# Redesigning a minibinder against an FHA domain-containing protein

The target was an FHA domain-containing protein from Chloroflexota.

Target sequence: MSNEPERNVFLIINQQITPLIKDVTSFGRLLDNDVVLQDESISRHHAEICSEDGKYILIDKNSTSGTFVNGRRIARCVLNSGDLISLATLQIMFVNNNSKIADHSALATNNLVLKSNRKGDPDGA

Starting binder sequence: SETEIAKNNLLTFIKMLKENSAMYEKVKGDSIMGELKKIALKEIRRQIRLWKAEWKKLLREAAAQ

Predicted complex (target, then binder):
């Protein structure tokens, strides 16, 4: 049991741990984002993670290069602990130690990275 | 092909996870950061196991064709 107010929900970005404290955490190249990513391939306002009822939802904000979870392009995706988020060439791992970890044996990599329909998928799941 | 793309993605992911785990094992943080790094290591190790299992499945399916 922790004696401190701490978050068991965080991101790993470039080997740095970034706790998810806000209801909405924005990602992008511009300084008005919560997570500022200085890479030319990243859009000004690239993506957001929204916290709703204990769930964390990743939302692509019409980015130029797309937002990917476990190799699958998404428009909107409920995140599970251990999910690999890709923004352009940047890899981000989502960690949620507050919830029971579901089985990842049916990873999107098997079903989506190996299929060509991801280019035409307007709403990734 | 598709199997090679999945293989390269898996290898890249595993490499990144191993680099992160090695970094976290070396760094001594304060009690708050130390706890977060322990949680991160546990999740990274779990993900390495899960992705390696997925790799084995891909190899089996390819060999069965």
């Amino acid at each position: 049991m922790s004696n401190e107010p701490e978050r068991n929900v965080f991101l790993i970005i470039n080997q740095q741990i970034t706790p998810l404290i806000k209801d909405v955490t924005s990602f992008g190249r511009l300084l008005d984002n919560d997570v500022v990513l200085q890479d030319e391939s990243i859009s000004r306002h690239h993506a957001e993670i929204c916290s709703e009822d204990g769930k964390y939802i990743l939302i692509d904000k019409n980015s130029t290069s797309g937002t990917f979870v476990n190799g699958r392009r998404i428009a909107r995706c409920v995140l599970n602990s251990g999910d690999l988020i890709s923004l352009a060439t940047l890899q981000i791992m989502f960690v949620n130690n507050n919830s029971k970890i579901a089985d990842h044996s049916a990873l999107a990599t098997n079903n989506l990275v190996l299929k060509s329909n991801r280019k035409g998928d307007p709403d990734g799941a | 092909s598709e199997t090679e793309i999945a293989k390269n993605n898996l290898l890249t992911f595993i490499k990144m996870l191993k680099e992160n785990s090695a970094m976290y094992e070396k760094v001594k943080g304060d009690s708050i950061m130390g706890e977060l790094k322990k949680i991160a290591l546990k999740e990274i190790r779990r993900q390495i196991r899960l992705w390696k299992a997925e790799w084995k499945k891909l190899l089996r399916e390819a060999a069965a064709q």

All structures and changes in binding described here were predicted by a computational model, and none was measured.

Step 1. Against the target, E2N/E43I/R46M made for a worse predicted binder than the starting design. On the binder's second helix, E43 had hydrogen-bonded to target S81 and rested against G82, M93 and V95, while binder R46 had bonded to the backbone of target S81. Binder E2 had only grazed target L114. The variant could not be placed reliably on the target. Isoleucine and methionine side chains cannot replace those hydrogen bonds, a plausible cause, although the swaps were not separated. The starting design remained the baseline.

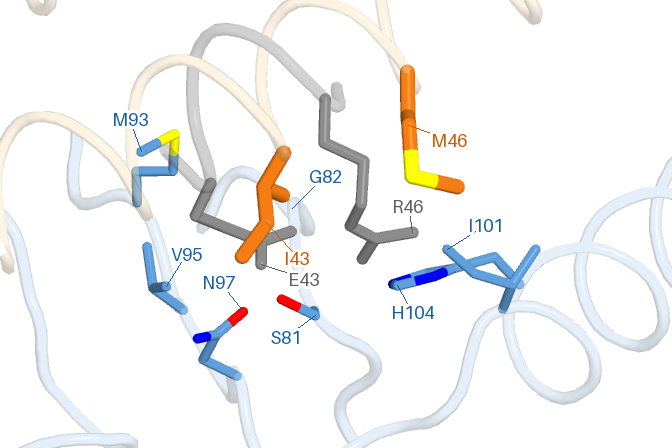
E43I and R46M near target S81, G82, M93 and V95, with old side chains in gray, new ones in orange and target residues in blue. Here and below, any dashes link polar atoms that lie close in one sampled model; the discussion ignores those that don't recur across predictions.

Step 2. L36Y/A40I/E43F: a worse binder, by prediction. Binder L36 had lain against target F10 and I17, and binder A40 against target F10 and I12, all hydrophobic strand residues. No dependable bound structure emerged for the variant. The larger side chains may have crowded this surface, and phenylalanine also gave up the hydrogen bond from binder E43 to target S81. The swaps were discarded.

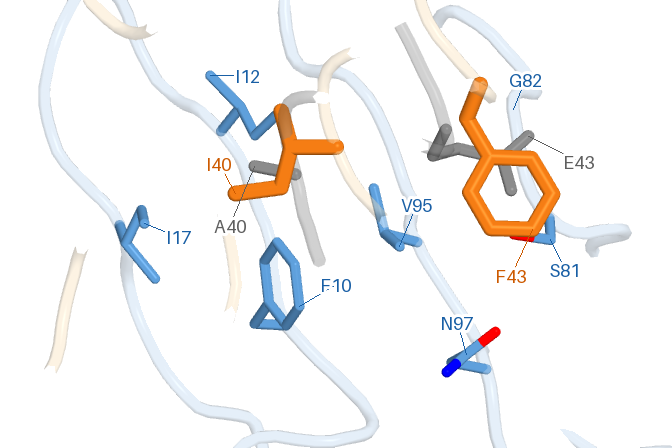
E43F and A40I with target F10, I12, I17, S81 and G82.

Step 3. The predicted effect of L36K was that binding got weaker. This lone swap put a charged side chain where leucine had covered target F10 and I17, and the binder's placement became uncertain. Burying a charge against nonpolar residues is costly, and nearby target R7 might also have repelled lysine. The baseline kept L36.

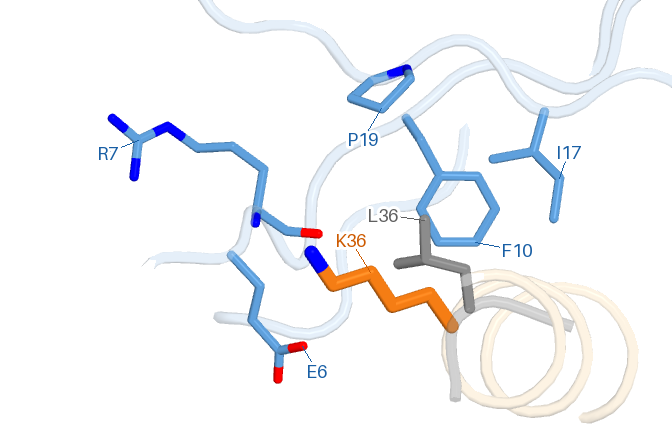
L36K, with the variant laid onto the earlier design's pose, beside target R7, F10 and I17.

Step 4. A22K/I32E/W55Y made for a better binder in the model. None of the original residues had held a steady contact with the target, and neither did the new K22 or Y55. Binder E32 brushed target R7, and elsewhere binder F13 settled against target G71. Attraction between glutamate and arginine may have helped, but the contact was light and no single swap could be credited. All three were carried forward as the new baseline.

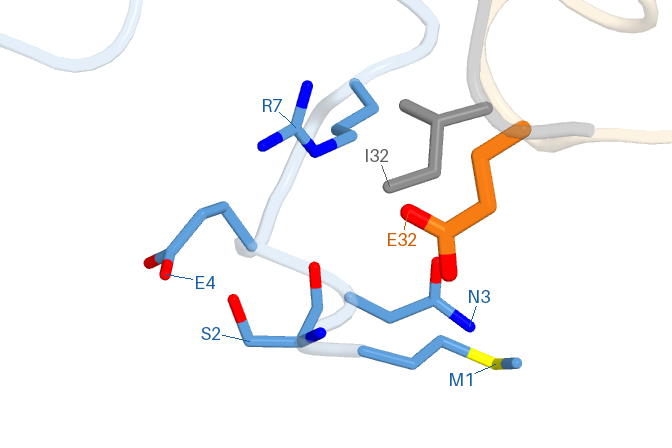
I32E with target R7 and the nearby M1, S2, N3 and E4.

Step 5. I39T: a binder expected to be worse than the baseline. Threonine touched target F10 and N97, as isoleucine had, but the binder shifted and its E43 gained a hydrogen bond to the backbone of target G82. The smaller, more polar threonine probably covered the phenylalanine ring less well, even with the same neighbours. I39 stayed.

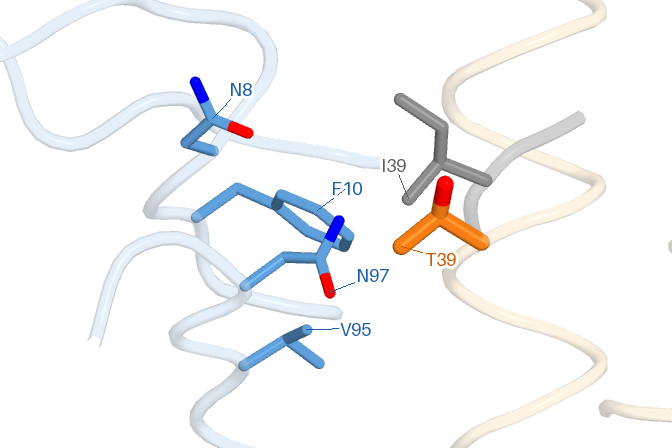
I39T beside target F10, V95 and N97.

Step 6. The computed effect of E19Q/Q47S/I48V was weaker binding. Binder position 19 grazed target Q15 before and after, and position 48 had no steady partner in either form. Binder Q47 had rested on target G82, whereas serine only skimmed G82, M93 and L107. The binder moved, bringing its L10, L50 and E54 against target L112, L107 and A108, respectively, but losing the bond from its R46 to the backbone of target S81. A looser hold around target S81 and G82 may have outweighed the new contacts. The baseline stood.

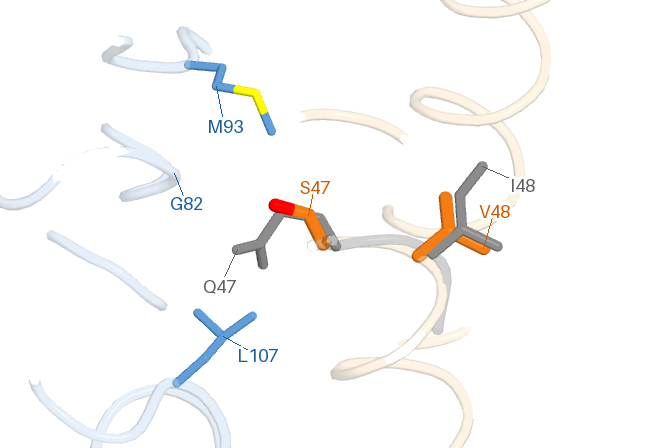
Q47S and I48V, with the old binder laid onto the new pose, near target G82, M93 and L107.

Step 7. Against the target, Y24W/K37R/R46G made for a far worse predicted binder. Binder Y24 had contacted target I12, Q15 and I17 and hydrogen-bonded to the Q15 backbone. Binder K37 had leaned on target I17, and binder R46 had bonded to the backbone of target S81. The model found no convincing arrangement for the variant. Tryptophan lacks tyrosine's hydroxyl, and glycine both removes a side chain and tends to destabilize a helix, so several causes were possible. None of the swaps was kept.

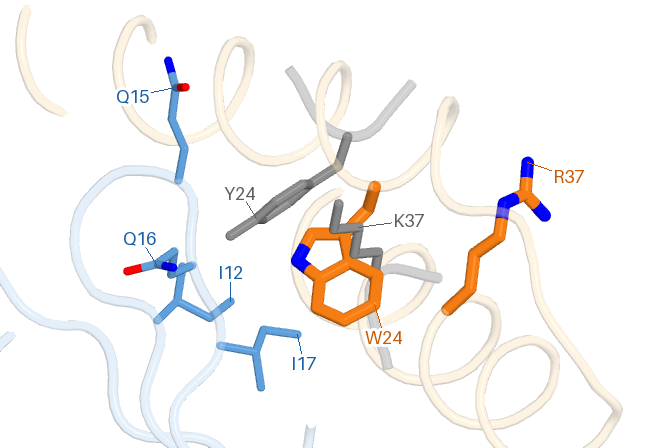
Y24W and K37R with target I12, Q15, Q16 and I17.

Step 8. Q47M: essentially no change in predicted binding. Methionine preserved the contact with target G82 and also reached M93 and L107. As the binder shifted, however, its L17 left target L84 and its E43 left target G82. Gains and losses apparently cancelled, suggesting that another long, uncharged side chain could stand in for glutamine. The baseline retained Q47.

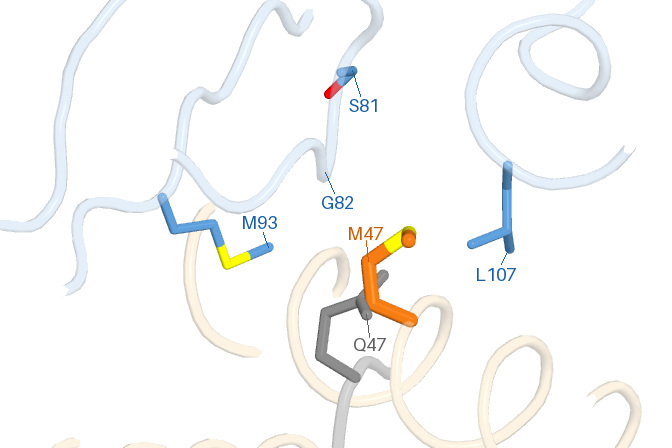
Q47M among target S81, G82, M93 and L107.

Step 9. The modelled effect of K56M was that binding got neither stronger nor weaker. This position lay toward the end of the binder's second helix, where neither lysine nor methionine steadily touched the target. With no partner to meet, the added hydrophobicity presumably had little to offer, and the swap was not adopted.

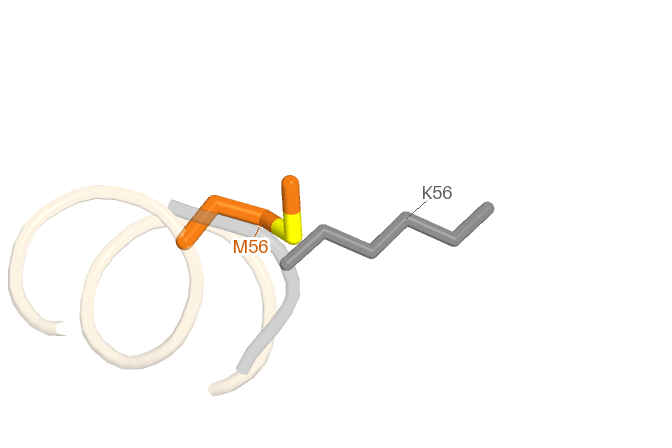
K56M, with no target residue close enough to be drawn.

Step 10. Q47R made for a worse binder in the prediction. Where glutamine had simply rested on target G82, arginine hydrogen-bonded to the backbones of target S81 and G82, touched M93 and formed a salt bridge with D83. Yet the binder moved, its R46 lost the bond to target S81, and its L17 traded target L84 for M93. The new arginine may have competed with its neighbour for the same stretch of backbone, so that attractive local contacts came at the expense of the overall fit. Q47 was retained.

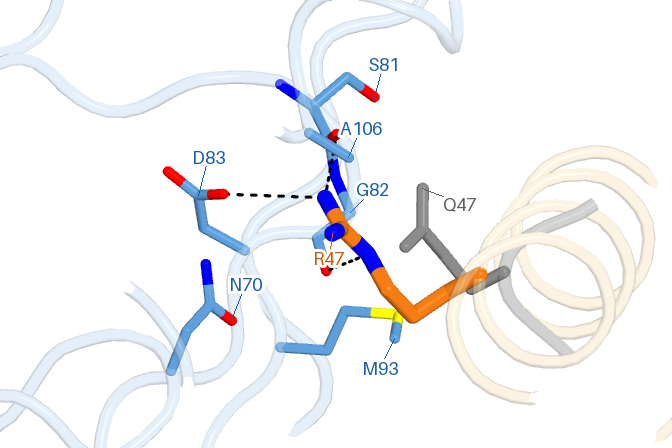
Q47R, with the old binder laid onto the new pose, beside target S81, G82, D83 and M93.

Step 11. T3I: a far better binder, as computed. Neither threonine nor isoleucine at this position, near the start of the first helix, made steady contact with the target. The binder nevertheless repositioned. Its N9 came against target N70 and hydrogen-bonded to that backbone, and its T12 met target L84. Meanwhile binder F13, L17 and Y24 lost contact with target G71, L84 and I12, respectively. The benefit seemed indirect, perhaps through the seating of the first helix, but the contacts did not explain how isoleucine brought it about. This variant became the baseline.

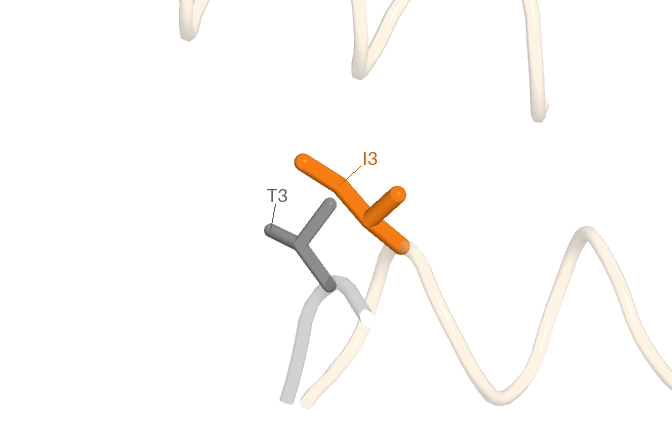
T3I, with no target residue near enough to appear.

Step 12. The predicted effect of I5H/F13M/I39E was that binding got much weaker. Binder I5 had only skimmed target N70, G71 and R72, but binder F13 had sat on target L84 and M93, and binder I39 on target F10 and N97. No trustworthy complex was obtained. Removing an aromatic ring from one hydrophobic patch and placing a charge against another could each have done harm. The swaps were dropped.

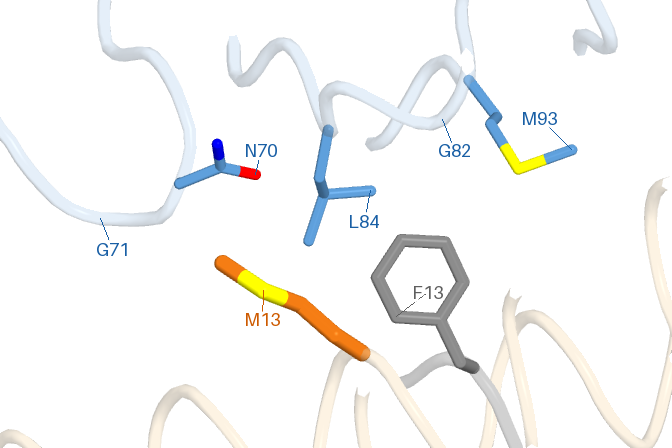
F13M, with the variant laid onto the earlier design's pose, near target N70, G82, L84 and M93.

Step 13. Against the target, T12I/E19Q/Q47G made for a worse modelled binder. Binder I12 kept threonine's contacts with target L84 and Q91, and binder Q19 kept glutamate's hydrogen bond to target Q15. Glycine at 47, however, lost touch with target G82. Binder M16 gained target Q91, but binder E43 no longer nestled against target S81 and G82, and binder R46 lost its backbone bond there. As in step 6, shortening residue 47 coincided with a looser hold on this region, though neither step tested it alone. The baseline was unchanged.

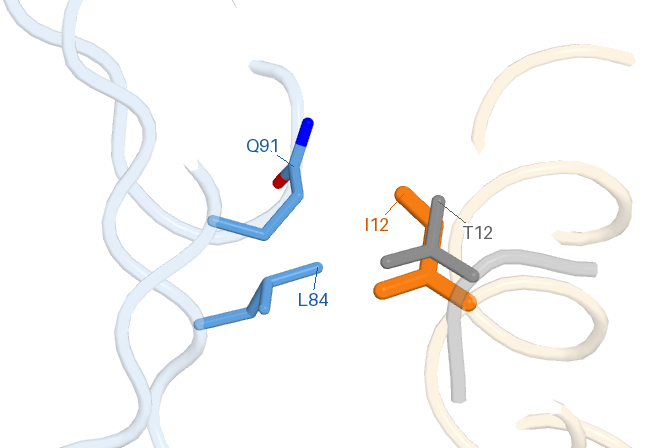
T12I beside target L84 and Q91.

Step 14. F13N: a far worse binder, according to the model. Asparagine replaced the ring that had lain on target L84 and M93, and the variant had no well-defined position on the target. Unlike step 12, this swap isolated binder position 13. A short, polar side chain was probably unable to cover these nonpolar strand residues, and F13 was kept.

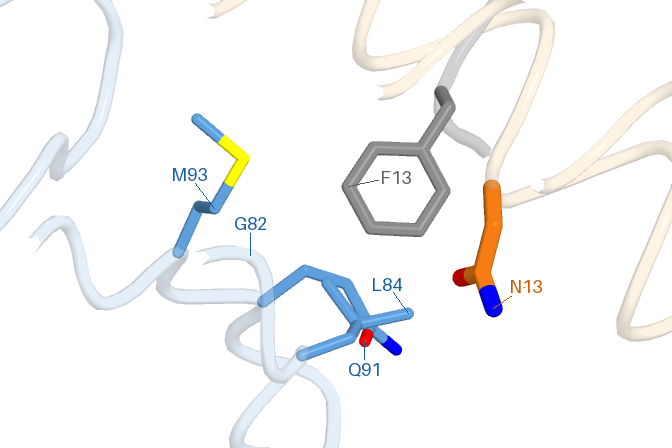
F13N, with the variant laid onto the earlier design's pose, near target G82, L84, Q91 and M93.

Step 15. The expected effect of K37Y was that binding got stronger. Like lysine, tyrosine lay against target I17, and it added a hydrogen bond to the backbone of target Q15. Binder L36 also gained contact with target R7, while binder E43 lost target V95. An uncharged ring probably suited the nonpolar I17 better than lysine had, though this step could not separate that from the hydrogen bond. Y37 entered the baseline.

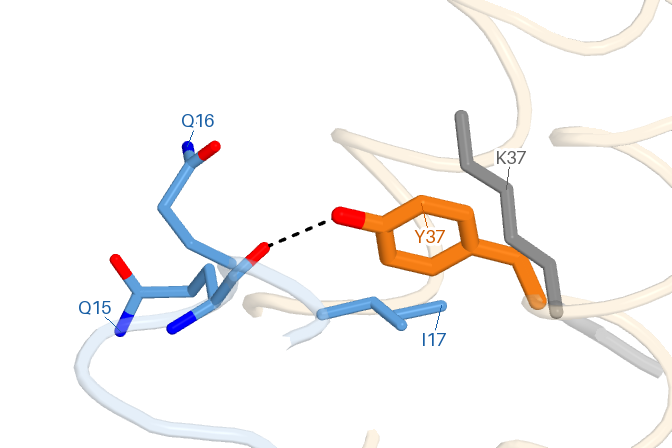
K37Y with target Q15, Q16 and I17.

Step 16. E19R made for a practically unchanged binder in the prediction. Glutamate on the first helix had touched and hydrogen-bonded to target Q15, and arginine kept the touch without the bond. Tolerance of a full charge reversal suggested that neither the bond nor the negative charge contributed much. The baseline kept E19.

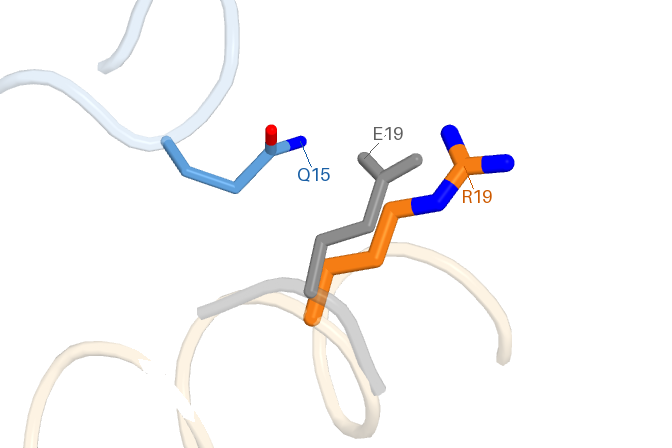
E19R beside target Q15.

Step 17. Y37M: no appreciable change in computed binding. Methionine stayed against target I17 but gave up the bond to the backbone of target Q15. Elsewhere, binder M16, M23 and M33 gained contacts with target I92, Q15 and I17, respectively. Either these made up for the bond, or uncharged cover for I17 had been the main benefit of tyrosine. Y37 remained.

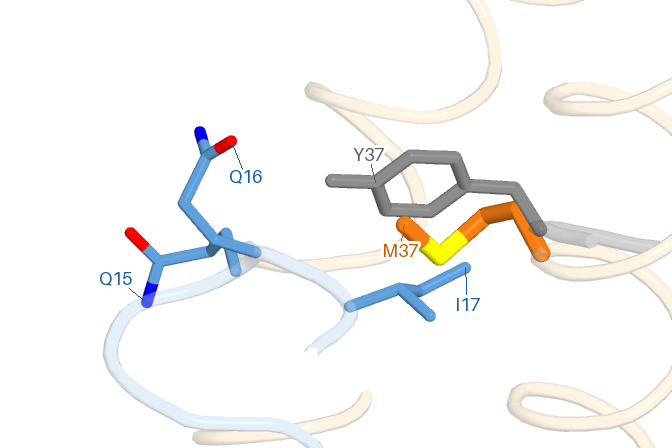
Y37M with target Q15, Q16 and I17.

Step 18. The predicted effect of A40G was that binding got neither stronger nor weaker. Alanine had sat against target F10 and I12, whereas glycine made only glancing contact with them and with M93. The binder shifted, and its M23 met target Q15, possibly offsetting the loss. The alanine methyl group thus seemed dispensable, but removing it brought no gain, so A40 stayed.

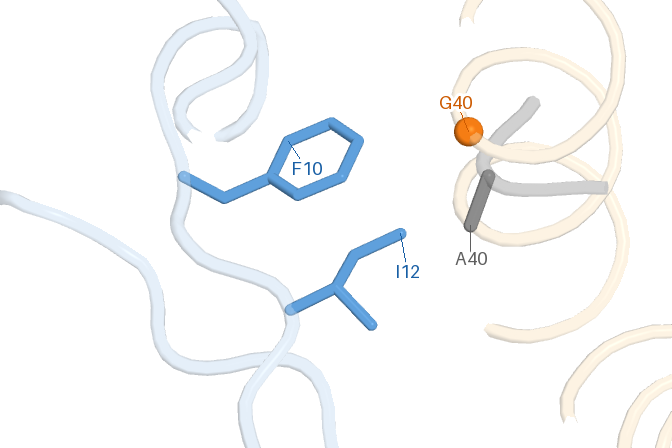
A40G beside target F10 and I12.

The best design was the baseline from step 15, which carried T3I/A22K/I32E/K37Y/W55Y. It was predicted to bind far better than the starting design, and its interface was modelled with confidence.

Final binder sequence: SEIEIAKNNLLTFIKMLKENSKMYEKVKGDSEMGELYKIALKEIRRQIRLWKAEYKKLLREAAAQ

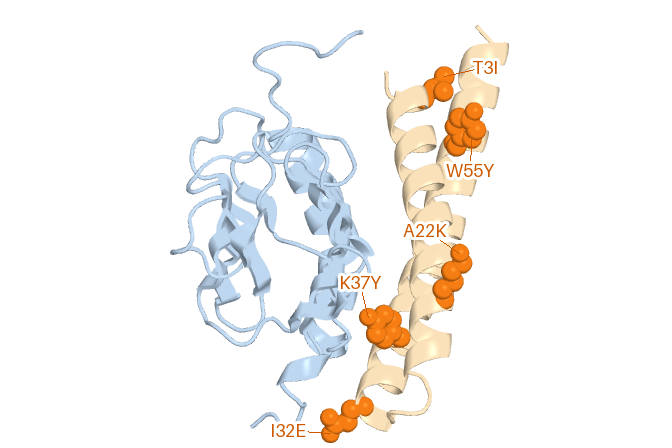
The whole final complex, with the target in pale blue, the binder in pale orange and side chains that differ from the start as orange spheres.

Overall, the predictions favored a binder that covered the target's hydrophobic strands with nonpolar side chains. The clearest cases were phenylalanine at binder position 13 over target L84 and M93, leucine at 36 over target F10 and I17, and isoleucine at 39 against target F10. Position 37 did better with tyrosine or methionine than with lysine against target I17. Position 40 accepted alanine or glycine, and a larger residue was tried only alongside other swaps.

Around that core, the predictions favored keeping binder E43 and R46 hydrogen-bonded to target S81, with a long, uncharged glutamine or methionine at 47 against target G82. The final model also had binder N9 bonded to the backbone of target N70, and salt bridges from binder E2 and E32 to target R72 and R7, respectively, though none of these was tested alone. Isoleucine at binder position 3 was strongly favored over threonine despite having no steady target contact, while positions 19 and 56 tolerated the single swaps tried. The changes to avoid, by these predictions, were polar or charged residues at 13, 36 and 39, arginine at 47, and combinations that shortened residue 47 or removed the hydrogen bonds to target S81.